# Nanobody edits against a Sigma 54 modulation protein

The target is the Sigma 54 modulation protein / S30EA ribosomal protein from Oxalobacteraceae.

Target sequence: MHIQLNTDNTVESHAPLVAHVETIVAETLQRFSERISRVEIHLSLINDHKHSGGEHKCVMEARIEGHPPIIASDHAISMHHSIHGAVNKLRRAIESTFGRINVNNKNGDAVNDTDPQFSS

Starting nanobody, numbered sequentially rather than by an antibody scheme: QVQLQESGGGLVQAGGSLRLSCAASGSISSFYGMGWYRQAPGKQREFVAISLITSTDYAGSVKGRFTISRDNAKNTVYLQMNSLEPEDTAVYYCNVVLDDDHYWGQGTQVTVSA

This is the structural model for those sequences.
């Protein structure tokens, strides 16, 4: 599983931050590491004013062979909380996806897992 | 307030090409993903392609034949479909992703004759 941190011009990226994010994502998604080829993380600030809730934004994109990318995001007053929130949402989405895939693979049918059901 | 309008569908012979467009309107200029799904008669909707923040992804069945691209100035995503096969016949739906929500267009019919 390859982990890539991306930042925009509002967030300084440096080696301790990169290593920290990689550790959080790798540990949280460890049991899915053989199914996930790549996780991209995007960090940014929503606005300059700190009194606004959700000032730090984290968007995560998981690339899973044979499945559409899974996208999760969160925002929080701290960068740390936005990262943890996003990775936990991502983990839950992956867990739901692999639950369906594992059942289908056990039955021997080809897996064609489209997006989760949505209401119009 | 996201409104999506697909265009570019139609009838084409096998081996031919089409270019689909999806224009997004509204006050939001930054989507987490813009992409395409399709639904053939009697089948479930399936993933085709998506333009993510810095990268793209494709379903295995369309890799090498379809190319997704994005014009941020027009807030529009395109799907260039080459080497079309009868199996590509479907209604193609635009999809955009913002804040964990998915928004869908009405669909455009693509029909590939033998």
């Amino acid at each position: 599983m390859h982990i890539q941190l991306n930042t925009d011009n509002t967030v300084e990226s440096h080696a301790p931050l990169v290593a920290h994010v990689e550790t959080i994502v790798a540990e949280t998604l460890q049991r899915f590491s053989e199914r996930i080829s790549r996780v991209e993380i995007h960090l940014s600030l929503i606005n300059d004013h700190k009194h606004s809730g959700g000032e730090h934004k984290c968007v995560m994109e998981a690339r899973i062979e044979g499945h559409p990318p899974i996208i999760a995001s969160d925002h929080a007053i701290s960068m740390h909380h936005s990262i943890h929130g996003a990775v936990n949402k991502l983990r839950r989405a992956i867990e739901s996806t692999f639950g369906r895939i594992n059942v289908n693979n056990k039955n021997g049918d080809a897996v064609n897992d489209t997006d989760p059901q949505f209401s119009s | 307030q996201v409104q999506l309008q697909e265009s570019g569908g139609g009838l084409v012979q096998a081996g031919g090409s089409l270019r689909l467009s999806c224009a997004a309107s509204g006050s939001i200029s930054s989507f987490y993903g813009m992409g395409w799904y399709r639904q053939a008669p009697g089948k479930q909707r399936e993933f085709v392609a998506i333009s993510l923040i810095t990268s793209t992804d494709y379903a295995g069945s369309v890799k090498g034949r379809f190319t997704i691209s994005r014009d941020n100035a027009k807030n529009t995503v395109y799907l260039q479909m080459n080497s079309l096969e009868p199996e590509d016949t479907a209604v193609y739906y635009c999809n955009v992703v913002l804040d964990d929500d998915h928004y869908w267009g009405q669909g455009t019919q693509v029909t590939v004759s033998a």

All structures and outcomes here are model predictions, not experimental results.

## Mutant 1: Y32D + G33A

Logged Y32D + G33A, both in CDR1: predicted affinity improves. Binder Tyr32 lies against target Lys57, Val59, Ile71 and Ser73. The smaller Asp32 keeps Val59 and forms a salt bridge with Lys57, while Ala33 grazes Ile71. The binder repositions, and its Asp99 also pairs with Lys57, although its Leu52 leaves target Pro69 and its Ile53 loses a backbone hydrogen bond to target Glu61. Charge pairing plausibly helps, but the edits are not separated. This mutant becomes the incumbent.

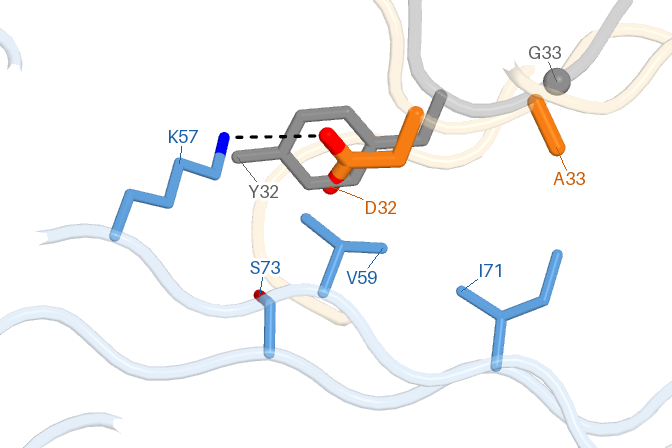
Y32D + G33A near target Lys57, Val59, Ile71 and Ser73, with old side chains gray, new ones orange and target residues blue. The close-ups each come from a single predicted structure, whose polar contacts are dashed; the text follows the consensus of the predictions, so the two can differ.

## Mutant 2: A33Y

Entry for A33Y: a large predicted loss of affinity. The binder's Ala33 only brushes target Ile71, and with tyrosine there the complex cannot be modelled reliably. There is probably too little room for a ring. Ala33 stays.

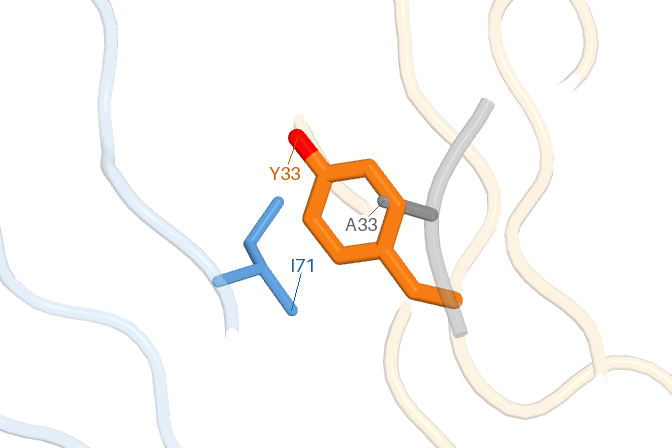
A33Y beside target Ile71.

## Mutant 3: I53R + D100G

Carrying I53R + D100G, the binder is expected to attach much less firmly. In CDR2, Ile53 rests on target His42 and Val59, whereas Arg53 merely skims Ser44. In CDR3, Gly100 gives up Asp100's packing on target Ala72, hydrogen bonds to Ser73 and salt bridge with Lys89. The pose moves and other CDR2 residues reach target His42, apparently without making up for two weakened anchors. Neither edit is kept.

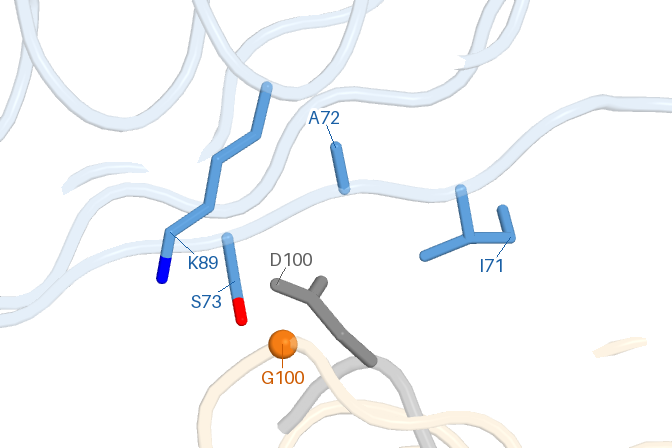
D100G near target Ile71, Ala72, Ser73 and Lys89.

## Mutant 4: V97F

What V97F does to predicted binding is leave it about as is. The larger CDR3 side chain extends from target Ile71 to Ala72, and the binder's Leu52 and Ile53 recover the contacts lost in mutant 1. However, binder Asp99 loses its salt bridge to target Lys57, and Asp100 a hydrogen bond to Ser73. The exchanges seem to cancel, and the incumbent keeps Val97.

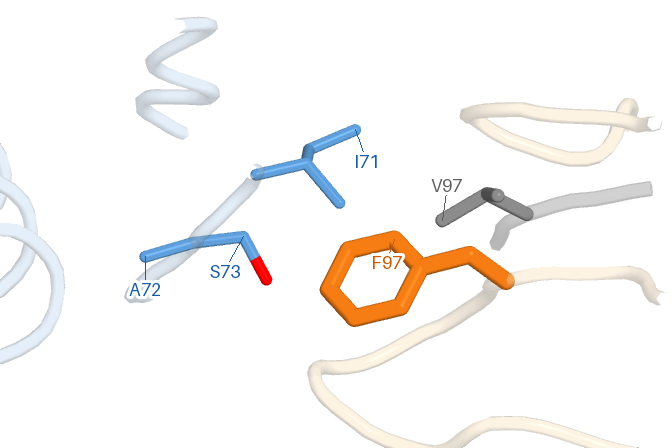
V97F with target Ile71, Ala72 and Ser73.

## Mutant 5: D32N

Outcome of D32N: it stabilizes the modelled complex. The neutral amide replaces the salt bridge to target Lys57 with hydrogen bonds to Lys57 and Ser73, still touching Val59. Binder Leu52 regains target Pro69, Ile53 regains its bond to Glu61, and His102 meets Phe118. Binder Phe47 leaves target Pro69, and Asp99 parts from Lys57. Evidently a short polar group can serve at position 32 without a charge. This is the new incumbent.

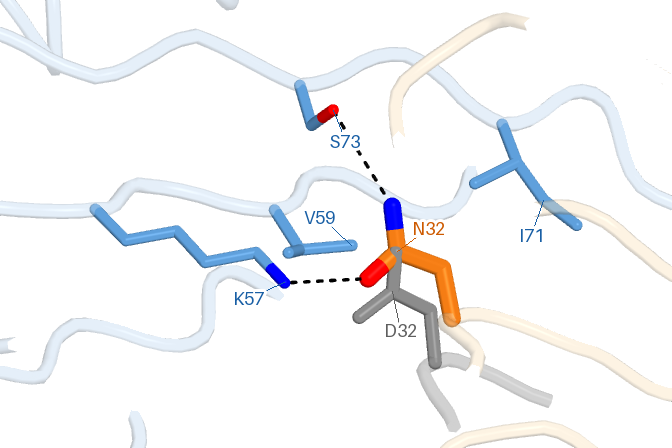
D32N among target Lys57, Val59, Ile71 and Ser73.

## Mutant 6: I53E

Compared with the incumbent, the binder carrying I53E shows a large loss of predicted affinity. Its Ile53 covers target His42 and Val59 and hydrogen-bonds through the backbone to Glu61. Glutamate yields no dependable pose, perhaps because it puts a charge on a partly nonpolar patch beside another acid. Ile53 stays.

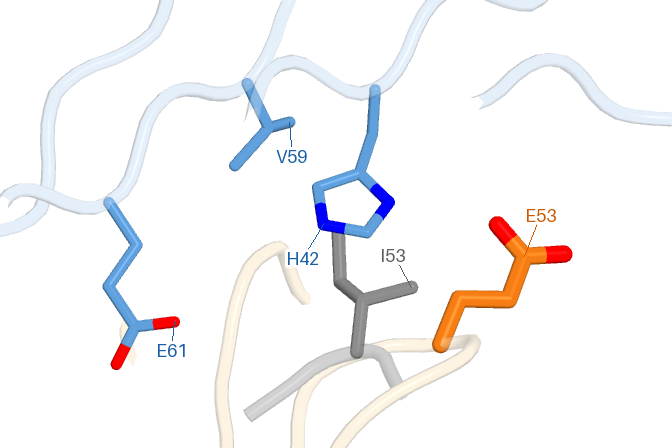
I53E near target His42, Val59 and Glu61.

## Mutant 7: L52Y + S55M

Logged L52Y + S55M, both in CDR2: predicted affinity worsens sharply. Binder Leu52 sits against target Glu61, Pro69 and Ile71, and Ser55 hydrogen-bonds to Arg63. The mutant has no trustworthy placement. Both replacements add bulk, and methionine lacks serine's hydroxyl, so either could be responsible. The pair is dropped.

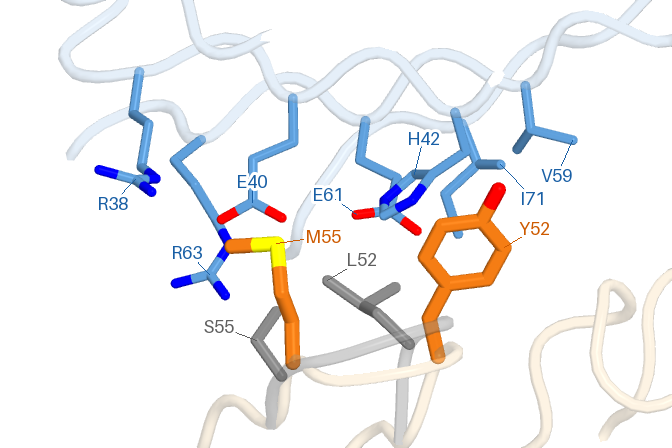
L52Y + S55M laid onto the earlier design's pose, with target Glu40, His42, Glu61, Arg63 and Ile71 among the residues drawn.

## Mutant 8: I50V + S55D

Entry for I50V + S55D: a predicted loss of affinity. In CDR2, Val50 preserves isoleucine's contact with target Pro69. Asp55 turns serine's hydrogen bond to target Arg63 into a salt bridge, but also lies near the acidic Glu40, and the pose changes. Repulsion may outweigh the new pairing, though the shorter Val50 could contribute. The incumbent stands.

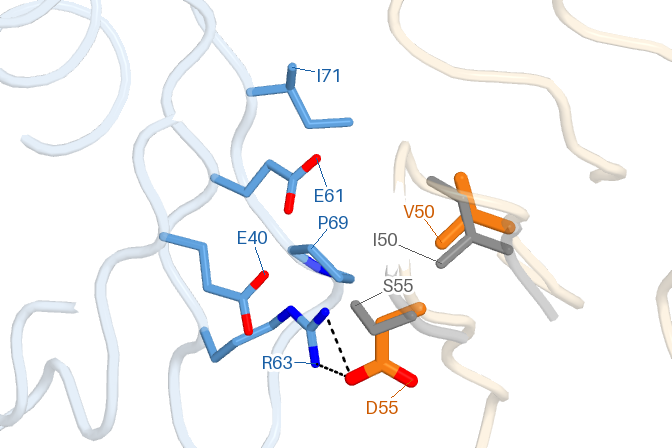
I50V + S55D near target Glu40, Glu61, Arg63, Pro69 and Ile71.

## Mutant 9: N32D + D100N

Carrying N32D + D100N, the binder is predicted to attach more firmly. Asp32 trades the amide's hydrogen bonds for a salt bridge with target Lys57. Asn100 holds the backbone of target Ser73 but gives up Asp100's other bond to that serine and its salt bridge with Lys89. Binder Asp99 now engages target Lys57 and His75, while His102 leaves Phe118.

This sequence differs from mutant 1 only by D100N and comes out ahead of it, so the Lys89 bridge appears dispensable. Both this mutant and mutant 5 remove one acid from binder positions 32, 99 and 100, suggesting that two suit this surface better than three. Mutant 9 becomes the incumbent.

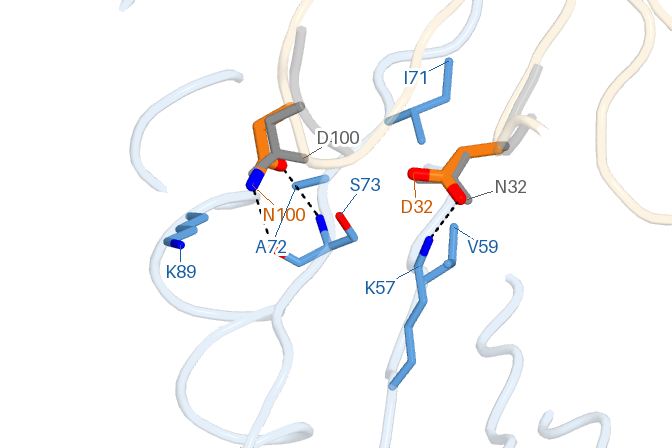
N32D + D100N with target Lys57, Val59, Ile71, Ala72, Ser73 and Lys89.

## Mutant 10: T54Y + D99L

What T54Y + D99L does to predicted binding is weaken it greatly. In CDR2, Thr54 hydrogen-bonds to target Glu40 and leans on His42. In CDR3, Asp99 pairs with target Lys57 and both packs against and hydrogen-bonds to His75. No convincing complex emerges after the edits. Leucine cannot make those polar bonds and tyrosine may crowd the threonine site, but their shares are unknown. Both are discarded.

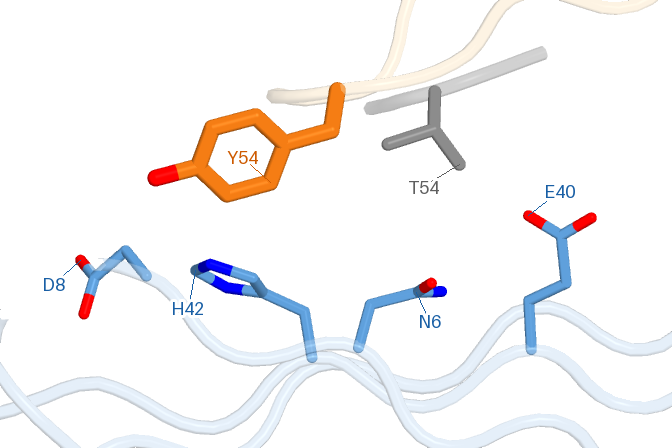
T54Y near target Asn6, Asp8, Glu40 and His42.

## Mutant 11: D32A + N100F

Outcome of D32A + N100F: it strongly destabilizes the modelled complex, leaving the pose uncertain. The edits remove the groups through which binder Asp32 binds target Lys57 and Asn100 binds the Ser73 backbone. Each site has accepted either aspartate or asparagine, so losing polarity at one or both is a likely cause, possibly with crowding by the ring. The incumbent is unchanged.

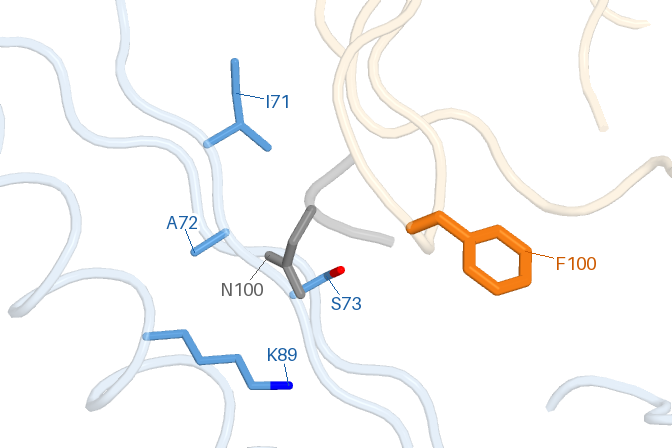
N100F laid onto the earlier design's pose, near target Ile71, Ala72, Ser73 and Lys89.

## Mutant 12: S30R + F31I

Compared with the incumbent, the binder carrying S30R + F31I shows essentially no change in predicted affinity. Neither original CDR1 residue makes a lasting contact, nor does Ile31. Arg30 forms a salt bridge with target Asp48 and a backbone hydrogen bond to Lys57, and binder Val97 touches target Ile71. These additions bring no clear benefit, and the edits are not adopted.

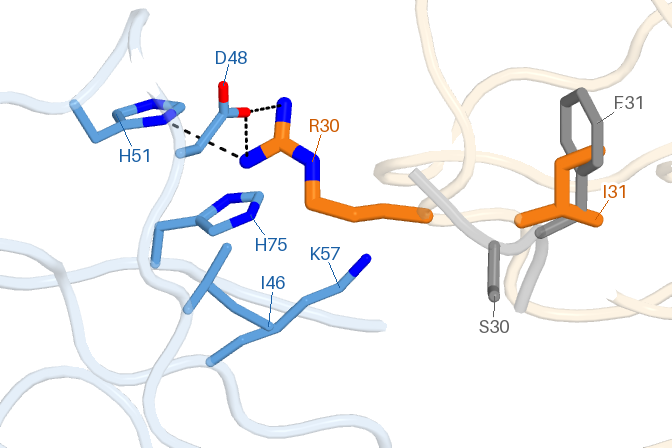
S30R + F31I near target Ile46, Asp48, His51, Lys57 and His75.

## Mutant 13: S55T + T56R

Logged S55T + T56R, both in CDR2: predicted affinity worsens. Thr55 retains a hydroxyl but loses serine's hydrogen bond to target Arg63, only grazing it and Glu61. Arg56, like Thr56, hardly reaches Arg63, and binder Asp99 stops packing against target His75. The lost bond may matter, as may a positive charge near an arginine. Neither edit carries forward.

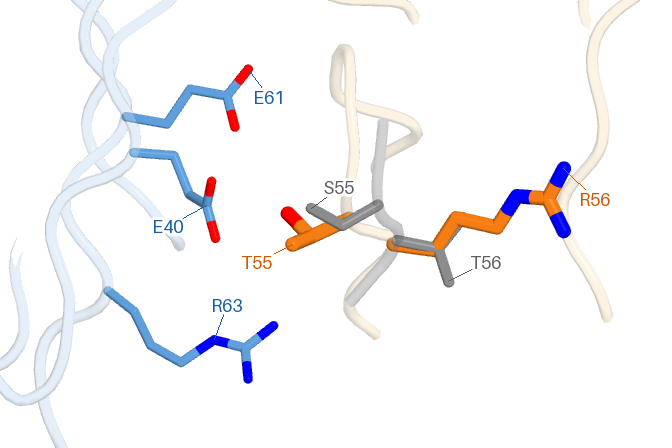
S55T + T56R near target Glu40, Glu61 and Arg63.

## Mutant 14: L52V + I53L

Entry for L52V + I53L: a predicted loss of affinity. Val52 abandons leucine's place on target Glu61, Pro69 and Ile71 for His42. Leu53 keeps target His42 and Val59 but not the backbone bond to Glu61. The binder settles differently, gaining contacts through its Asp32, Phe47 and Ile50 and losing others through its Thr54, Ser55 and Asp57. Shape seems to matter here as well as hydrophobicity. The incumbent holds.

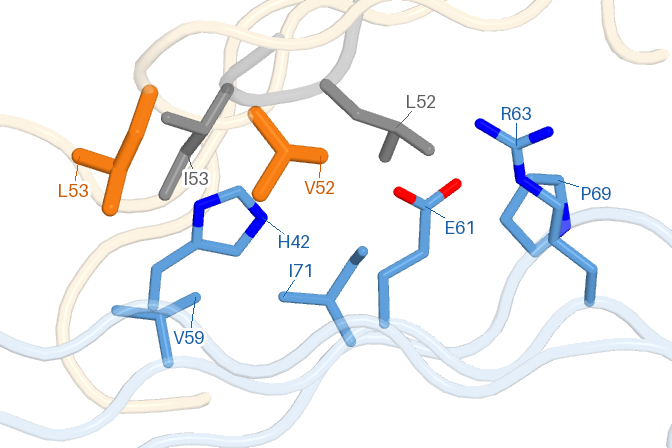
L52V + I53L with target His42, Val59, Glu61, Arg63, Pro69 and Ile71.

## Mutant 15: I28L + T56I

Carrying I28L + T56I, the binder is expected to attach less firmly. Its CDR1 position 28 has no persistent target contact with either residue, and position 56 only brushes target Arg63 before and after. The contacts do not explain the loss. Both edits are set aside.

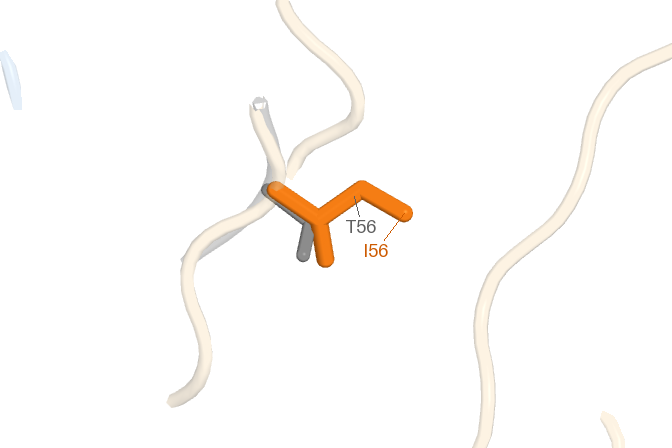
T56I, with no target residue close enough to draw.

## Mutant 16: S30R

What S30R alone does to predicted binding is leave it about the same. Like serine, Arg30 makes no stable contact here, so its salt bridge with target Asp48 in mutant 12 looks unreliable. Ser30 stays.

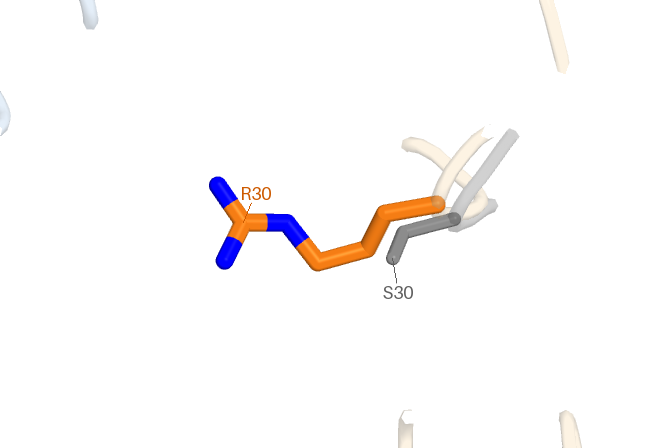
S30R, with no target residue within drawing range.

## Mutant 17: L52Y + T54K

Outcome of L52Y + T54K: it greatly destabilizes the modelled complex. Tyr52 retains leucine's partners and adds a hydrogen bond to target Glu61. Lys54 keeps target His42 but exchanges threonine's bond to Glu40 for contacts with Asn6 and the Thr7 backbone. In the altered pose, binder Tyr37, Phe47 and Ser55 gain contacts, while Asp57 leaves target Pro69 and Asp99 no longer packs against His75. The larger residues may displace CDR2. Both Tyr52 mutants fare poorly, though neither isolates it. The pair is rejected.

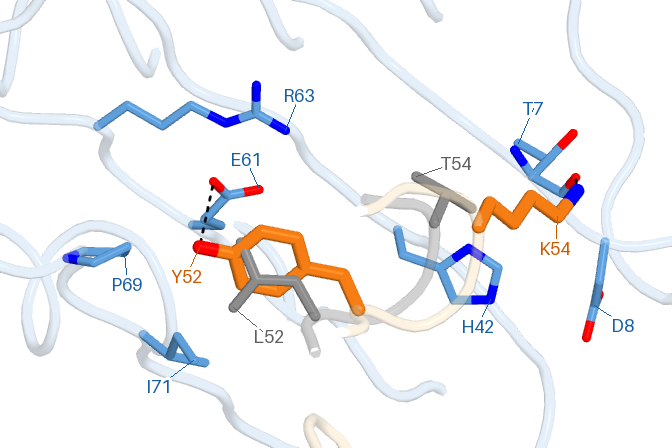
L52Y + T54K near target Thr7, Asp8, His42, Glu61, Arg63, Pro69 and Ile71.

## Mutant 18: I28G + L52I

Compared with the incumbent, the binder carrying I28G + L52I shows a loss of predicted affinity. Position 28 remains out of steady contact, though glycine could loosen CDR1. Ile52 keeps target Glu61 and Ile71 but misses Pro69. As the pose shifts, binder Phe47 and Ser55 gain contacts, but Ile50, Ile53 and Thr54 each lose one, and binder Asp57 approaches the like-charged target Glu61. As with valine, branching near the backbone may fit position 52 poorly. Neither edit is retained.

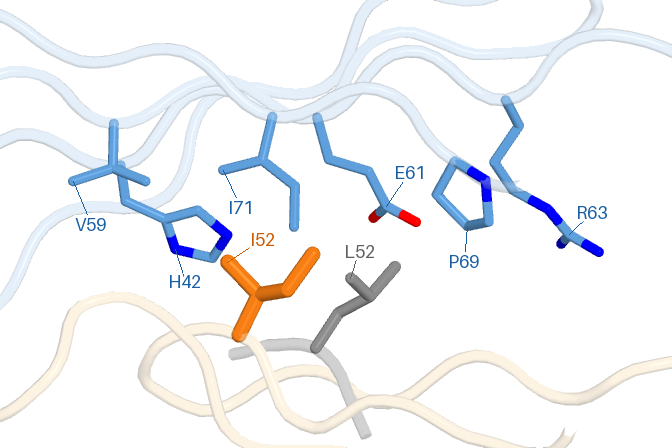
L52I among target His42, Val59, Glu61, Arg63, Pro69 and Ile71.

## The resulting design

The best design overall is mutant 9, carrying Y32D + G33A + D100N relative to the start. Its predicted binding is far better, and its interface is modelled with confidence.

Final sequence: QVQLQESGGGLVQAGGSLRLSCAASGSISSFDAMGWYRQAPGKQREFVAISLITSTDYAGSVKGRFTISRDNAKNTVYLQMNSLEPEDTAVYYCNVVLDNDHYWGQGTQVTVSA

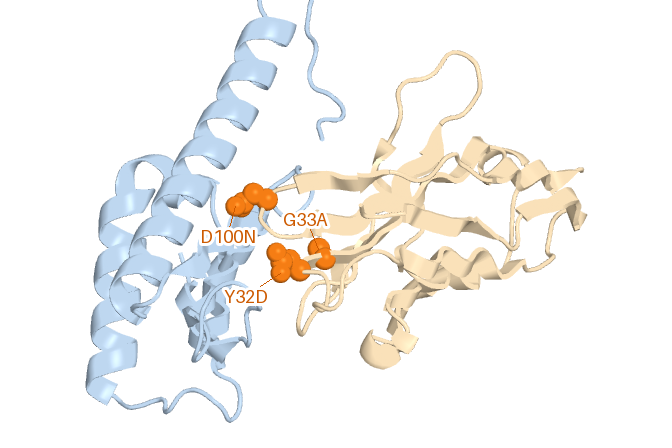
The whole final complex, with the target pale blue, the binder pale orange and side chains that differ from the start as orange spheres.

## What this target wants

The predictions favor short polar binder residues facing the target's strands around Lys57, Ser73 and His75. Asp32 and Asp99 share target Lys57, Asp99 also holds His75, and neutral Asn100 bonds to the Ser73 backbone. Two acids across these positions fare better than three, and position 33 does best kept small.

In CDR2, they favor closely fitted aliphatic residues: Ile50 on target Pro69, Leu52 on Glu61, Pro69 and Ile71, and Ile53 on His42 and Val59, with its backbone bonded to Glu61. Small hydroxyl residues follow, Thr54 for target Glu40 and Ser55 for Arg63. Binder Asp57 also rests on target Pro69, while framework Phe47 and Arg45 meet target Pro68 and Phe118.

The predictions argue against a ring at binder position 33 and a charge at 53. Less certainly, since the edits come in pairs, they disfavor reshaping or enlarging 52 through 55, placing an acid near target Glu40, and making 32, 99 or 100 nonpolar. Extra contacts from positions 30 and 97 bring no predicted gain.